# Interface mutations in a minibinder designed against a NUDIX hydrolase

The target was a NUDIX hydrolase from Actinomycetes, a member of an enzyme family that typically cleaves nucleoside diphosphate derivatives. The site comprised one face of a helix and the neighbouring strands and loops, where hydrophobic side chains lay among charged ones.

Target sequence: MSIPPYVAKLRHLIGSDHLLWLPGVNGVVVDDEDRVLLHRRADNGRWTLICGILDPGEQPADGIVREVWEETGVLVRVERLTSITVSPMRRYSNGDRAQYLELTFRCSPIDGEAHVHDDESVEVGWFRLHELPELDPDIRARIERSVVGVDEVWFQPPSFEVPQSEGVR

Starting binder sequence: SKEFLNELKKTAKRLEKRLEEVKERKKESGDKDGKDEREIEKLERDLEQLFRAIEYEEQKMKENQ

Backbone model:
Amino acid sequence: MSIPPYVAKLRHLIGSDHLLWLPGVNGVVVDDEDRVLLHRRADNGRWTLICGILDPGEQPADGIVREVWEETGVLVRVERLTSITVSPMRRYSNGDRAQYLELTFRCSPIDGEAHVHDDESVEVGWFRLHELPELDPDIRARIERSVVGVDEVWFQPPSFEVPQSEGVR
Amino acid sequence: SKEFLNELKKTAKRLEKRLEEVKERKKESGDKDGKDEREIEKLERDLEQLFRAIEYEEQKMKENQ
């Protein structure tokens, strides 16, 4: 229900046997009281960040402004990109597989009162940083990276092994 | 969406009016603690993003016609 029409068409064309690689955006919206905007998903009841799939041609910052408004009614200012990650592969109950390039942004509210604004949420709320609900570890990590006072974009360092023995070929 | 575009425009109008009010207050009363200048800077940043979002949404709707 929350997937863009083009994603639905791609899945229809390629079937459940293939992994879809999709562009995802996440928003860490922090207000002046150091509270983070979260939503509780309708499909699994878990608290998480506002997130969504980019439309074709949509810039990531535009996408997160749209997604936050669509899900919560809050208009946000995008402050900075805070991380680039790859999600775990997700397998849905119908057998579909997807994996996301995830772009995470720090945002601030401009206007609007947070509320359940679409079908994707059963609850929307502001949480103090020290009183966050139970969150998946990767979601908690995204929040933490977005609230620290550094401007650097986080990424997973490259994986490689350092040779144990020098001079041996 | 048309609803999203309307909300962007409504917020932009409200912030434009607020910006005018704060600029006038700064001229008439001075800004001895710098609060008006900081509010002006925040409002200008927010308006810049809102105008870009409006332009993007308007272009998107035109291309889908």

The binder had 65 residues and two helices. Its first helix lay against target V65, R66, W69, L75 and D111, while its second met target V76 to E79, I110, E58 and D62. All structures and effects described here came from computation, not from experiment.

Each variant was made from, and compared with, the best design up to that point, called the template. The starting design was the first template, and mutations always refer to the binder.

## Variant 1: E3N and F4W

In the first helix, binder E3 rested on target W69, and F4 on target V65, R66, W69 and L75. With E3N and F4W, the design ranked far worse and could not be placed reliably on the target. Tryptophan may have been too bulky for position 4, although its effect was not separated from that of E3N.

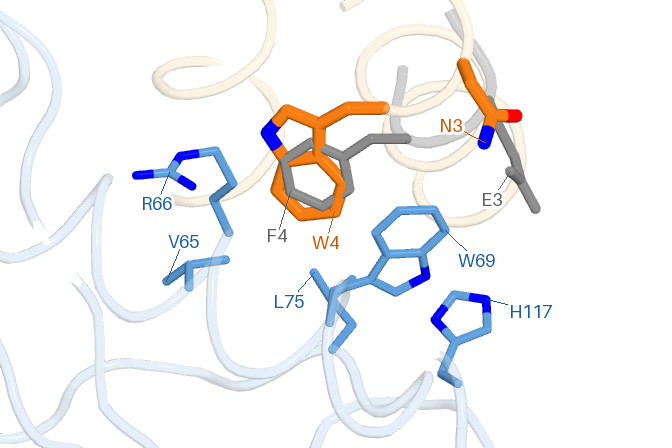
F4W and E3N, with old side chains in gray, new ones in orange and target V65, R66, W69, L75 and H117 in blue. Dashes in these pictures mark polar contacts in a single prediction; the description keeps to bonds found in a majority of the models.

## Variant 2: L8E and D46T

L8E replaced a first-helix leucine touching target L75. D46T replaced a second-helix aspartate that formed a salt bridge with target R77 and lay against I110. The variant ranked worse, and its binding mode was uncertain. Either a charge beside a hydrophobic residue or the loss of the salt bridge could account for this.

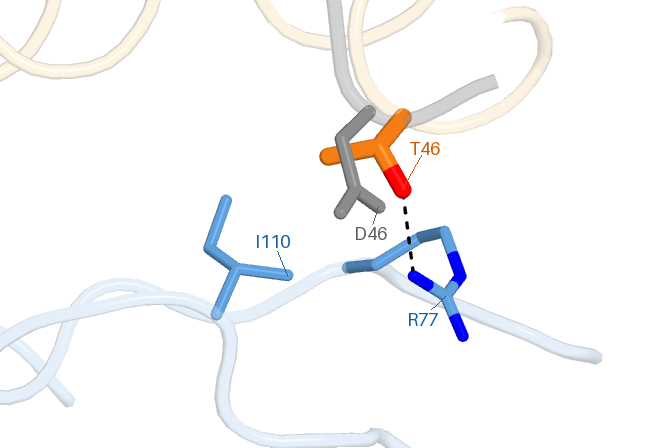
D46T beside target R77 and I110.

## Variant 3: F4I and Q49D

F4I altered the contact with the target patch around W69. Q49D changed a second-helix glutamine that hydrogen-bonded to the backbone of target V76 and V78 and leaned on R77. The pair ranked far worse, with no dependable pose. Aspartate is shorter than glutamine and lacks its donor group, while β-branched isoleucine may have fitted the patch poorly.

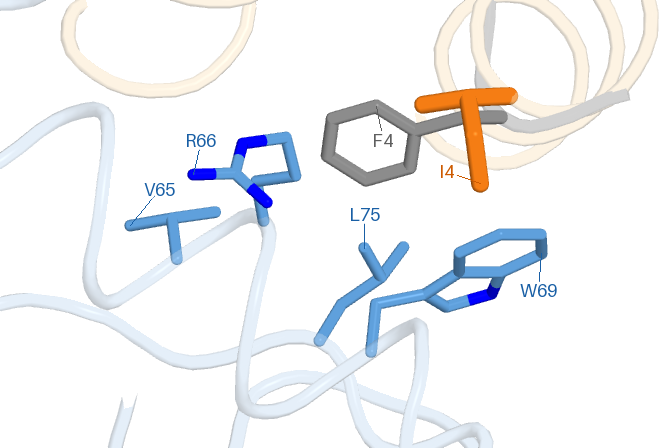
F4I, superposed on the template's pose, with target V65, R66, W69 and L75.

## Variant 4: F4W and D46Y

F4W enlarged the ring facing target V65 and W69, and D46Y replaced the acid paired with target R77. This design ranked far worse. No clear arrangement was predicted, plausibly because both positions gained bulk while a charge pair was removed.

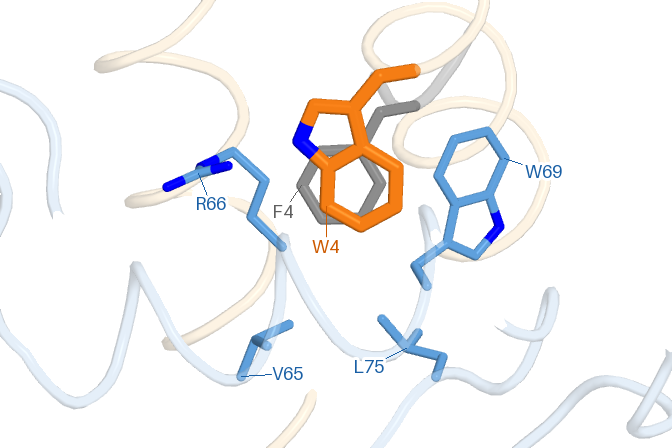
F4W with target V65, R66, W69 and L75.

## Variant 5: E7I and D46W

Binder E7, in the first helix, sat near the like charge of target D111, whereas D46 faced the opposite charge of target R77. Combining E7I with D46W ranked far worse and left the complex poorly defined. Any relief of repulsion at position 7 was perhaps outweighed by losing the salt bridge.

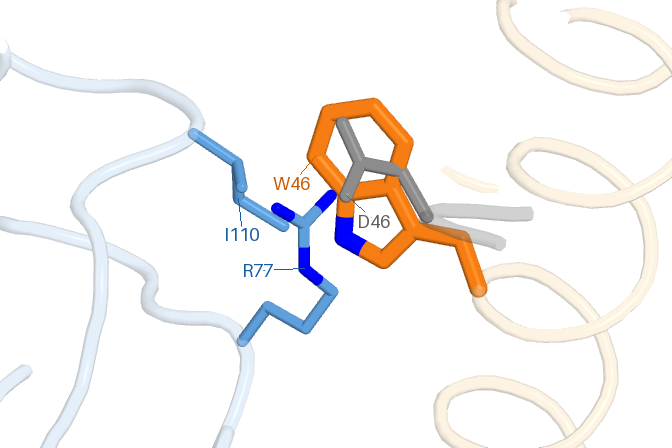
D46W next to target R77 and I110.

## Variant 6: F4M and Q49W

F4M exchanged the ring on the target's W69 patch for a flexible chain, and Q49W replaced the amide bonded to the target strand. The result ranked worse.

Binder M4 retained target V65, W69 and L75, while W49 lay on target R77 without the backbone hydrogen bonds. Binder E7 and L50 gained contacts with target L75 and I110, respectively, and binder Y56 left target E58 and hydrogen-bonded to D62. These gains apparently did not compensate for the glutamine.

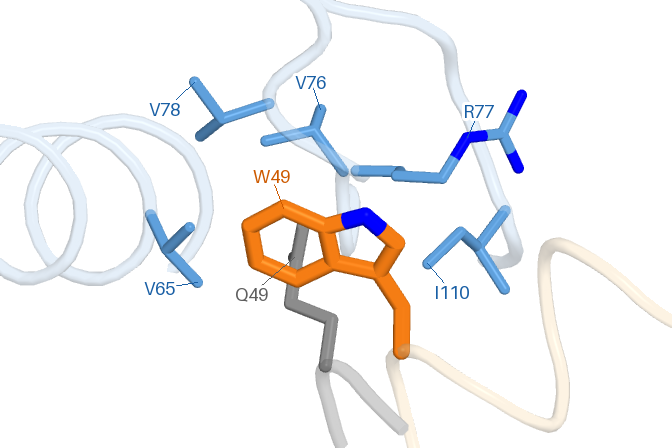
Q49W among target V65, V76, R77, V78 and I110.

## Variant 7: E7D and D46L

E7D shortened the acid near target D111, and D46L substituted the residue contacting target R77 and I110. The variant ranked far worse, and its contacts could not be assigned. Leucine resembles aspartate in shape but cannot pair with arginine, which suggested that charge mattered at position 46.

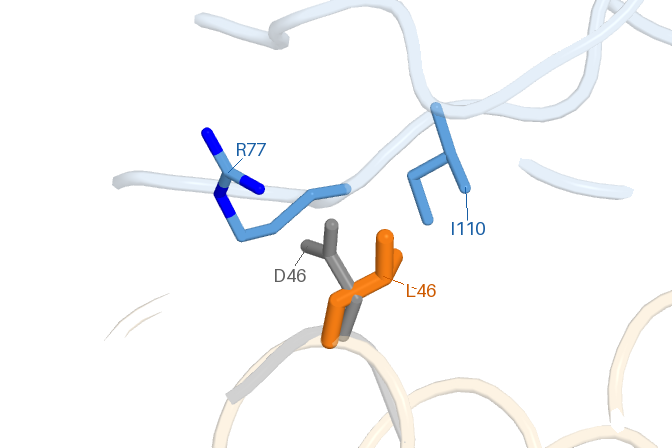
D46L, overlaid on the template's pose, with target R77 and I110.

## Variant 8: T11L and D46W

Binder T11, in the first helix, touched target L75 and hydrogen-bonded to D111. T11L was combined with D46W, at the salt bridge to target R77. Together they ranked far worse, and no convincing complex emerged. Larger side chains on both helices may have crowded the target strand carrying I110 and D111.

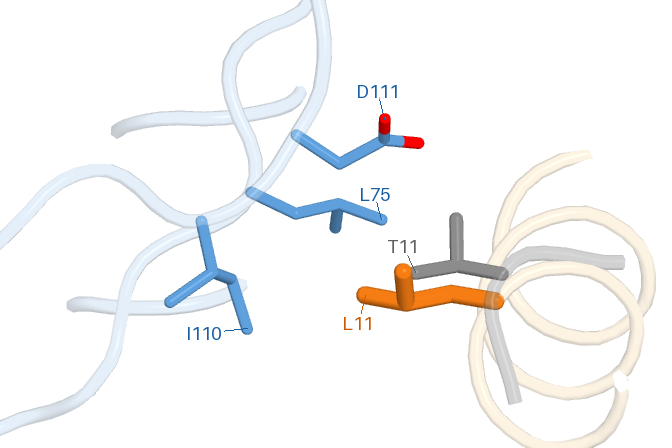
T11L with target L75, I110 and D111.

## Variant 9: F4L and R14K

F4L replaced the ring against target V65 and W69, and R14K changed the first-helix arginine that formed a salt bridge with target D111. The design ranked far worse, with its position on the target unresolved. Both mutations preserved chemical class, so side-chain reach or shape probably mattered at one or both sites.

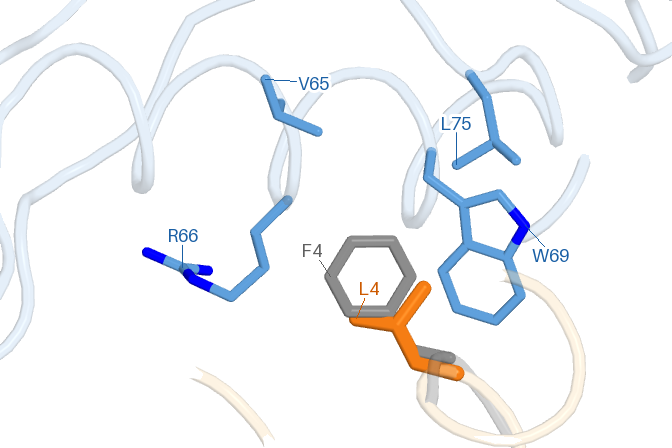
F4L, placed on the template's pose, with target V65, R66, W69 and L75.

## Variant 10: L15R and Q49R

Binder L15, in the first helix, only grazed target I110, while Q49 bonded to the backbone of target V76 and V78. The L15R and Q49R variant ranked far worse. It had no reliable pose, but repulsion between the added arginines and target R77 was a plausible cause.

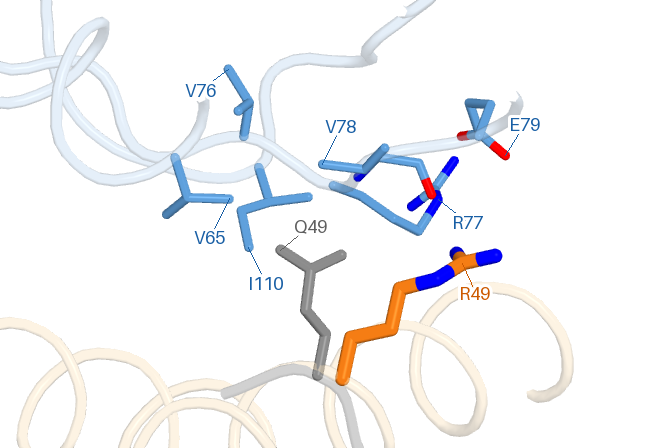
Q49R with target V65, V76, R77, V78, E79 and I110.

## Variant 11: T11E and L15M

T11E replaced the threonine bonded to target D111, and L15M the leucine at the edge of target I110. This pair ranked far worse and gave no trustworthy geometry. Glutamate at position 11 would have brought negative charge close to target D111, which may explain the result.

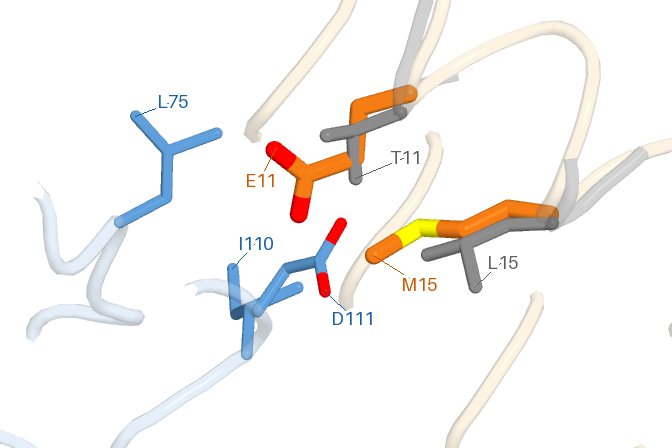
T11E and L15M, superposed on the template's pose, with target L75, I110 and D111.

## Variant 12: E3M and K60Q

E3M changed a residue resting on target W69, and K60Q removed a second-helix positive charge near target R66. The variant ranked far worse, and its placement was uncertain. The template's contacts offered no clear explanation.

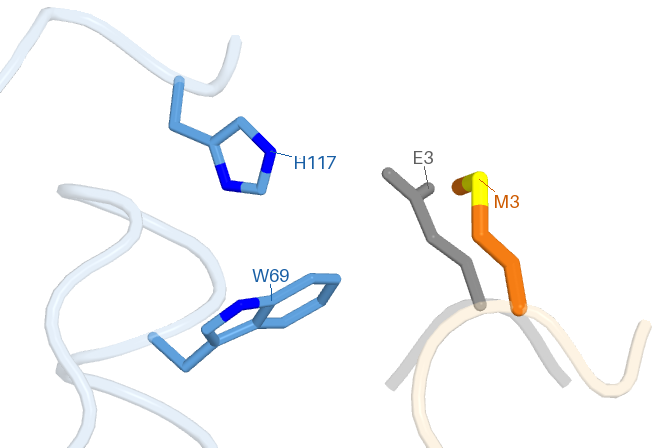
E3M, overlaid on the template's pose, with target W69 and H117.

## Variant 13: F4L and M61L

F4L, on the target's W69 patch, was paired with M61L, at a second-helix position lacking any persistent target contact. The combination ranked far worse and yielded no well-defined complex. F4L was the likelier cause, as it lay in the interface and also occurred in variant 9.

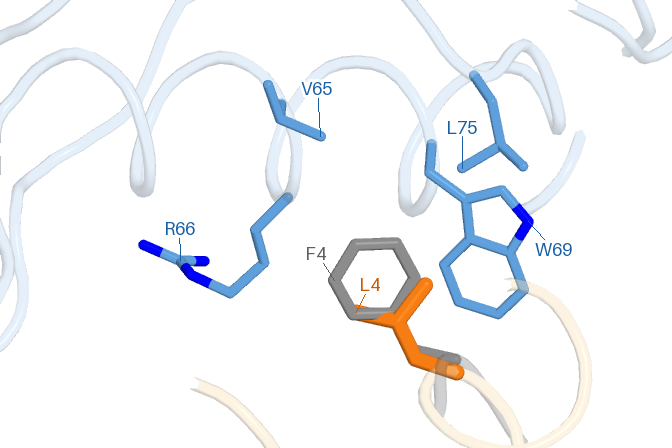
F4L, shown in the template's pose, with target V65, R66, W69 and L75.

## Variant 14: E3K and Y56H

E3K reversed the charge beside target W69, and Y56H replaced a second-helix tyrosine lying on target E58 and D62. The design ranked about the same, and the template was retained.

Binder K3 and H56 only brushed target W69 and E58, respectively, while binder K60 gained a salt bridge to target D55. The new charge pair may have offset the reduced packing.

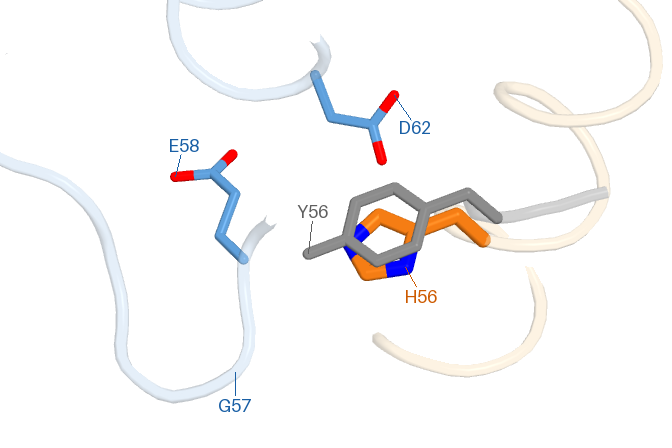
Y56H near target G57, E58 and D62.

## Variant 15: F4M and T11A

F4M replaced the ring contacting target V65, R66, W69 and L75, and T11A trimmed the threonine that touched target L75 and bonded to D111. The variant ranked better and became the template.

Binder M4 lay on target V65, R66 and W69, and A11 touched target D111 without a hydrogen bond. Binder Q49 and L50 now reached target I110, although Q49 lost its backbone bonds and Y56 its contact with target E58. A flexible chain at position 4 and a small one at 11 may have let the helices settle differently, but neither mutation was tested alone.

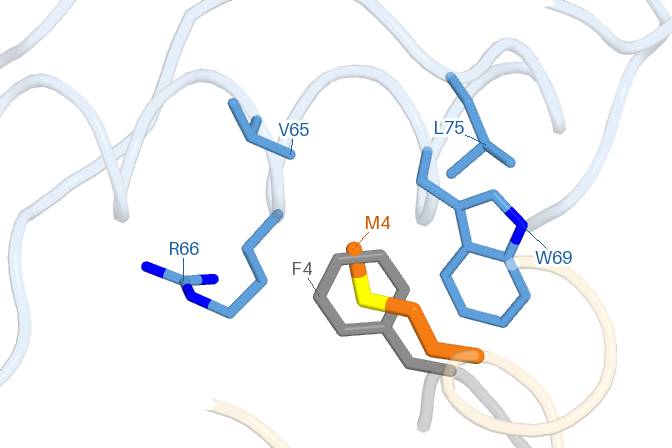
F4M against target V65, R66, W69 and L75.

## Variant 16: K32P and D46Q

K32P altered a binder loop residue with no lasting target contact, and D46Q neutralised the acid that met target R77 and I110. Against the new template, the design ranked far worse and lacked a credible pose. This was consistent with a need for negative charge at position 46, although proline might also have distorted the loop.

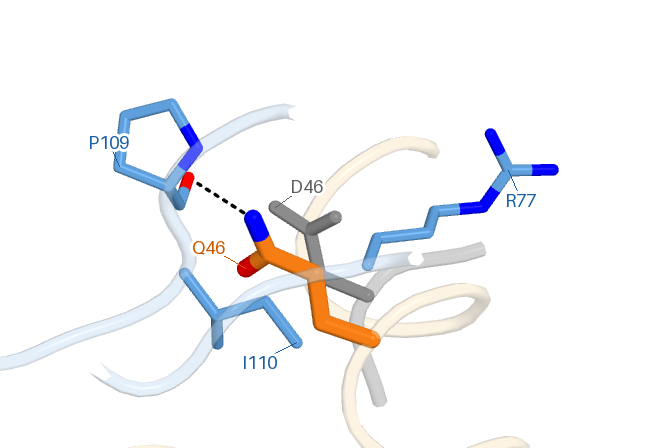
D46Q with target R77, P109 and I110.

## Variant 17: E7Q and A53Q

In this template, binder E7 lay against target W69, and A53, in the second helix, made no consistent contact. E7Q with A53Q ranked better, and both mutations were carried forward.

Binder Q7 hydrogen-bonded to target W69 and the backbone of G73, and touched L75. Binder Q53 made marginal contact with target V65, which M4 no longer reached. Unlike glutamate, glutamine can donate hydrogen bonds and brings no charge near target D111. That probably helped, though A53Q may have contributed.

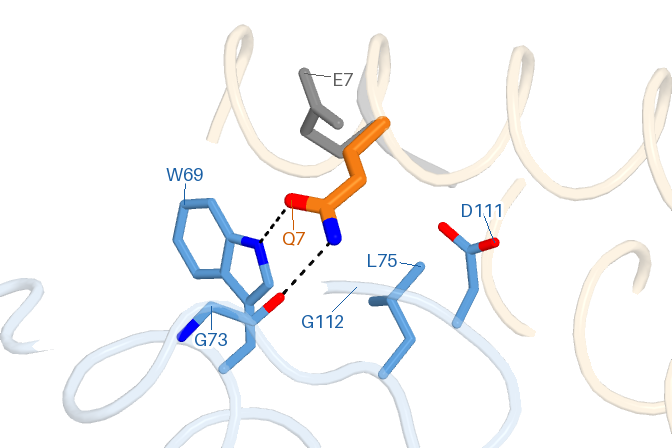
E7Q among target W69, G73, L75, D111 and G112.

## Variant 18: A11V and Q49R

A11V enlarged the residue facing target D111, and Q49R replaced the glutamine lying on target R77 and I110. This variant ranked far worse.

The binder adopted a different pose, with V11 on target V65 and R66, and R49 against target W69 and hydrogen-bonded to H117. Crowding at position 11, repulsion from target R77, or both may have disfavoured the earlier arrangement.

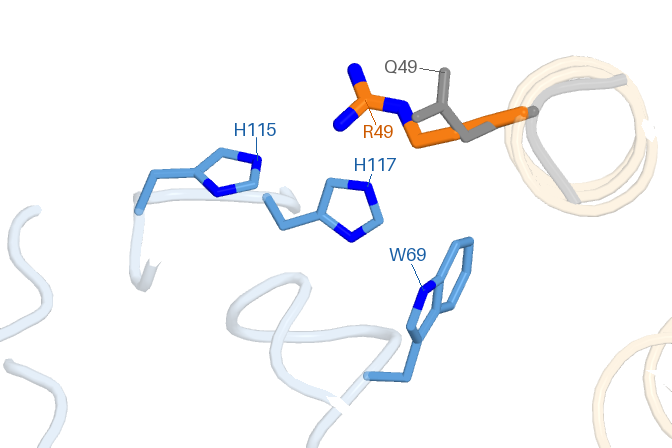
Q49R, with the template superposed on the variant's pose, beside target W69, H115 and H117.

## Variant 19: L8M and E57Q

L8M changed the leucine on target L75, and E57Q neutralised a second-helix residue without a regular target contact. The pair ranked better and was adopted.

Binder M8 still touched target L75, and Q57 remained out of steady contact. Elsewhere, binder M4 regained target V65, and Q7 added a hydrogen bond to target D111. Binder Q49 left target I110 and bonded to the backbone of V78. Methionine may have allowed a small adjustment of the interface, but the contacts at the mutated positions did not themselves explain the gain.

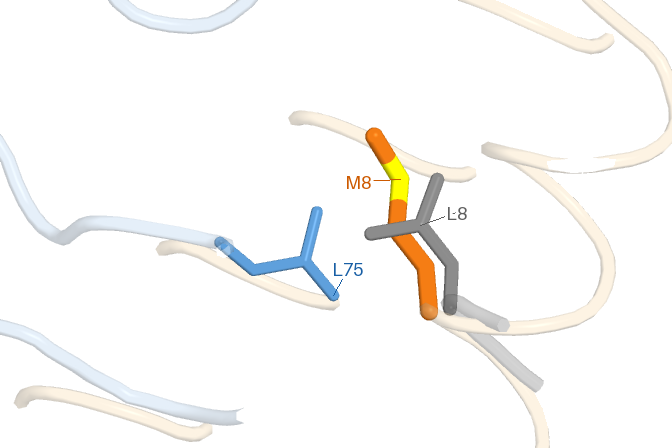
L8M beside target L75.

## The final design

Variant 19 was the best design overall. It carried F4M, E7Q, L8M, T11A, A53Q and E57Q, ranked far better than the starting design, and had a confidently predicted interface.

Final binder sequence: SKEMLNQMKKAAKRLEKRLEEVKERKKESGDKDGKDEREIEKLERDLEQLFRQIEYQEQKMKENQ

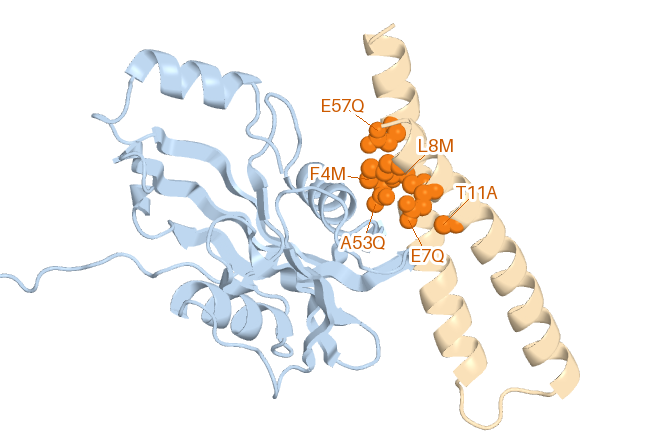
The whole final complex, with the target in pale blue, the binder in pale orange and side chains differing from the start as orange spheres.

## What the predictions favoured at this site

Because mutations came in pairs, preferences at single positions remained inferences. On the binder's first helix, the predictions favoured flexible hydrophobic side chains, with M4 covering target V65, W69 and L75, and M8 also meeting target L75. Between them, a neutral amide at position 7 hydrogen-bonded to target W69, G73 and D111. A small residue at 11 and arginine at 14 suited the surface around target D111.

On the second helix, they favoured aspartate at 46 to pair with target R77, and glutamine at 49 to bond to the backbone of target V76 and V78. Every variant that replaced either residue ranked worse or far worse. Binder L50, Q53 and Y56 extended the packing to target I110, V65 and D62, respectively.

The predictions argued against tryptophan or branched aliphatic residues at binder position 4, leucine or valine at 11, glutamate at 8 or 11, and a charged or bulky residue at 49. Overall, they favoured adaptable packing and neutral hydrogen bonding around target W69 and L75, with the salt bridges to target R77 and D111 left intact.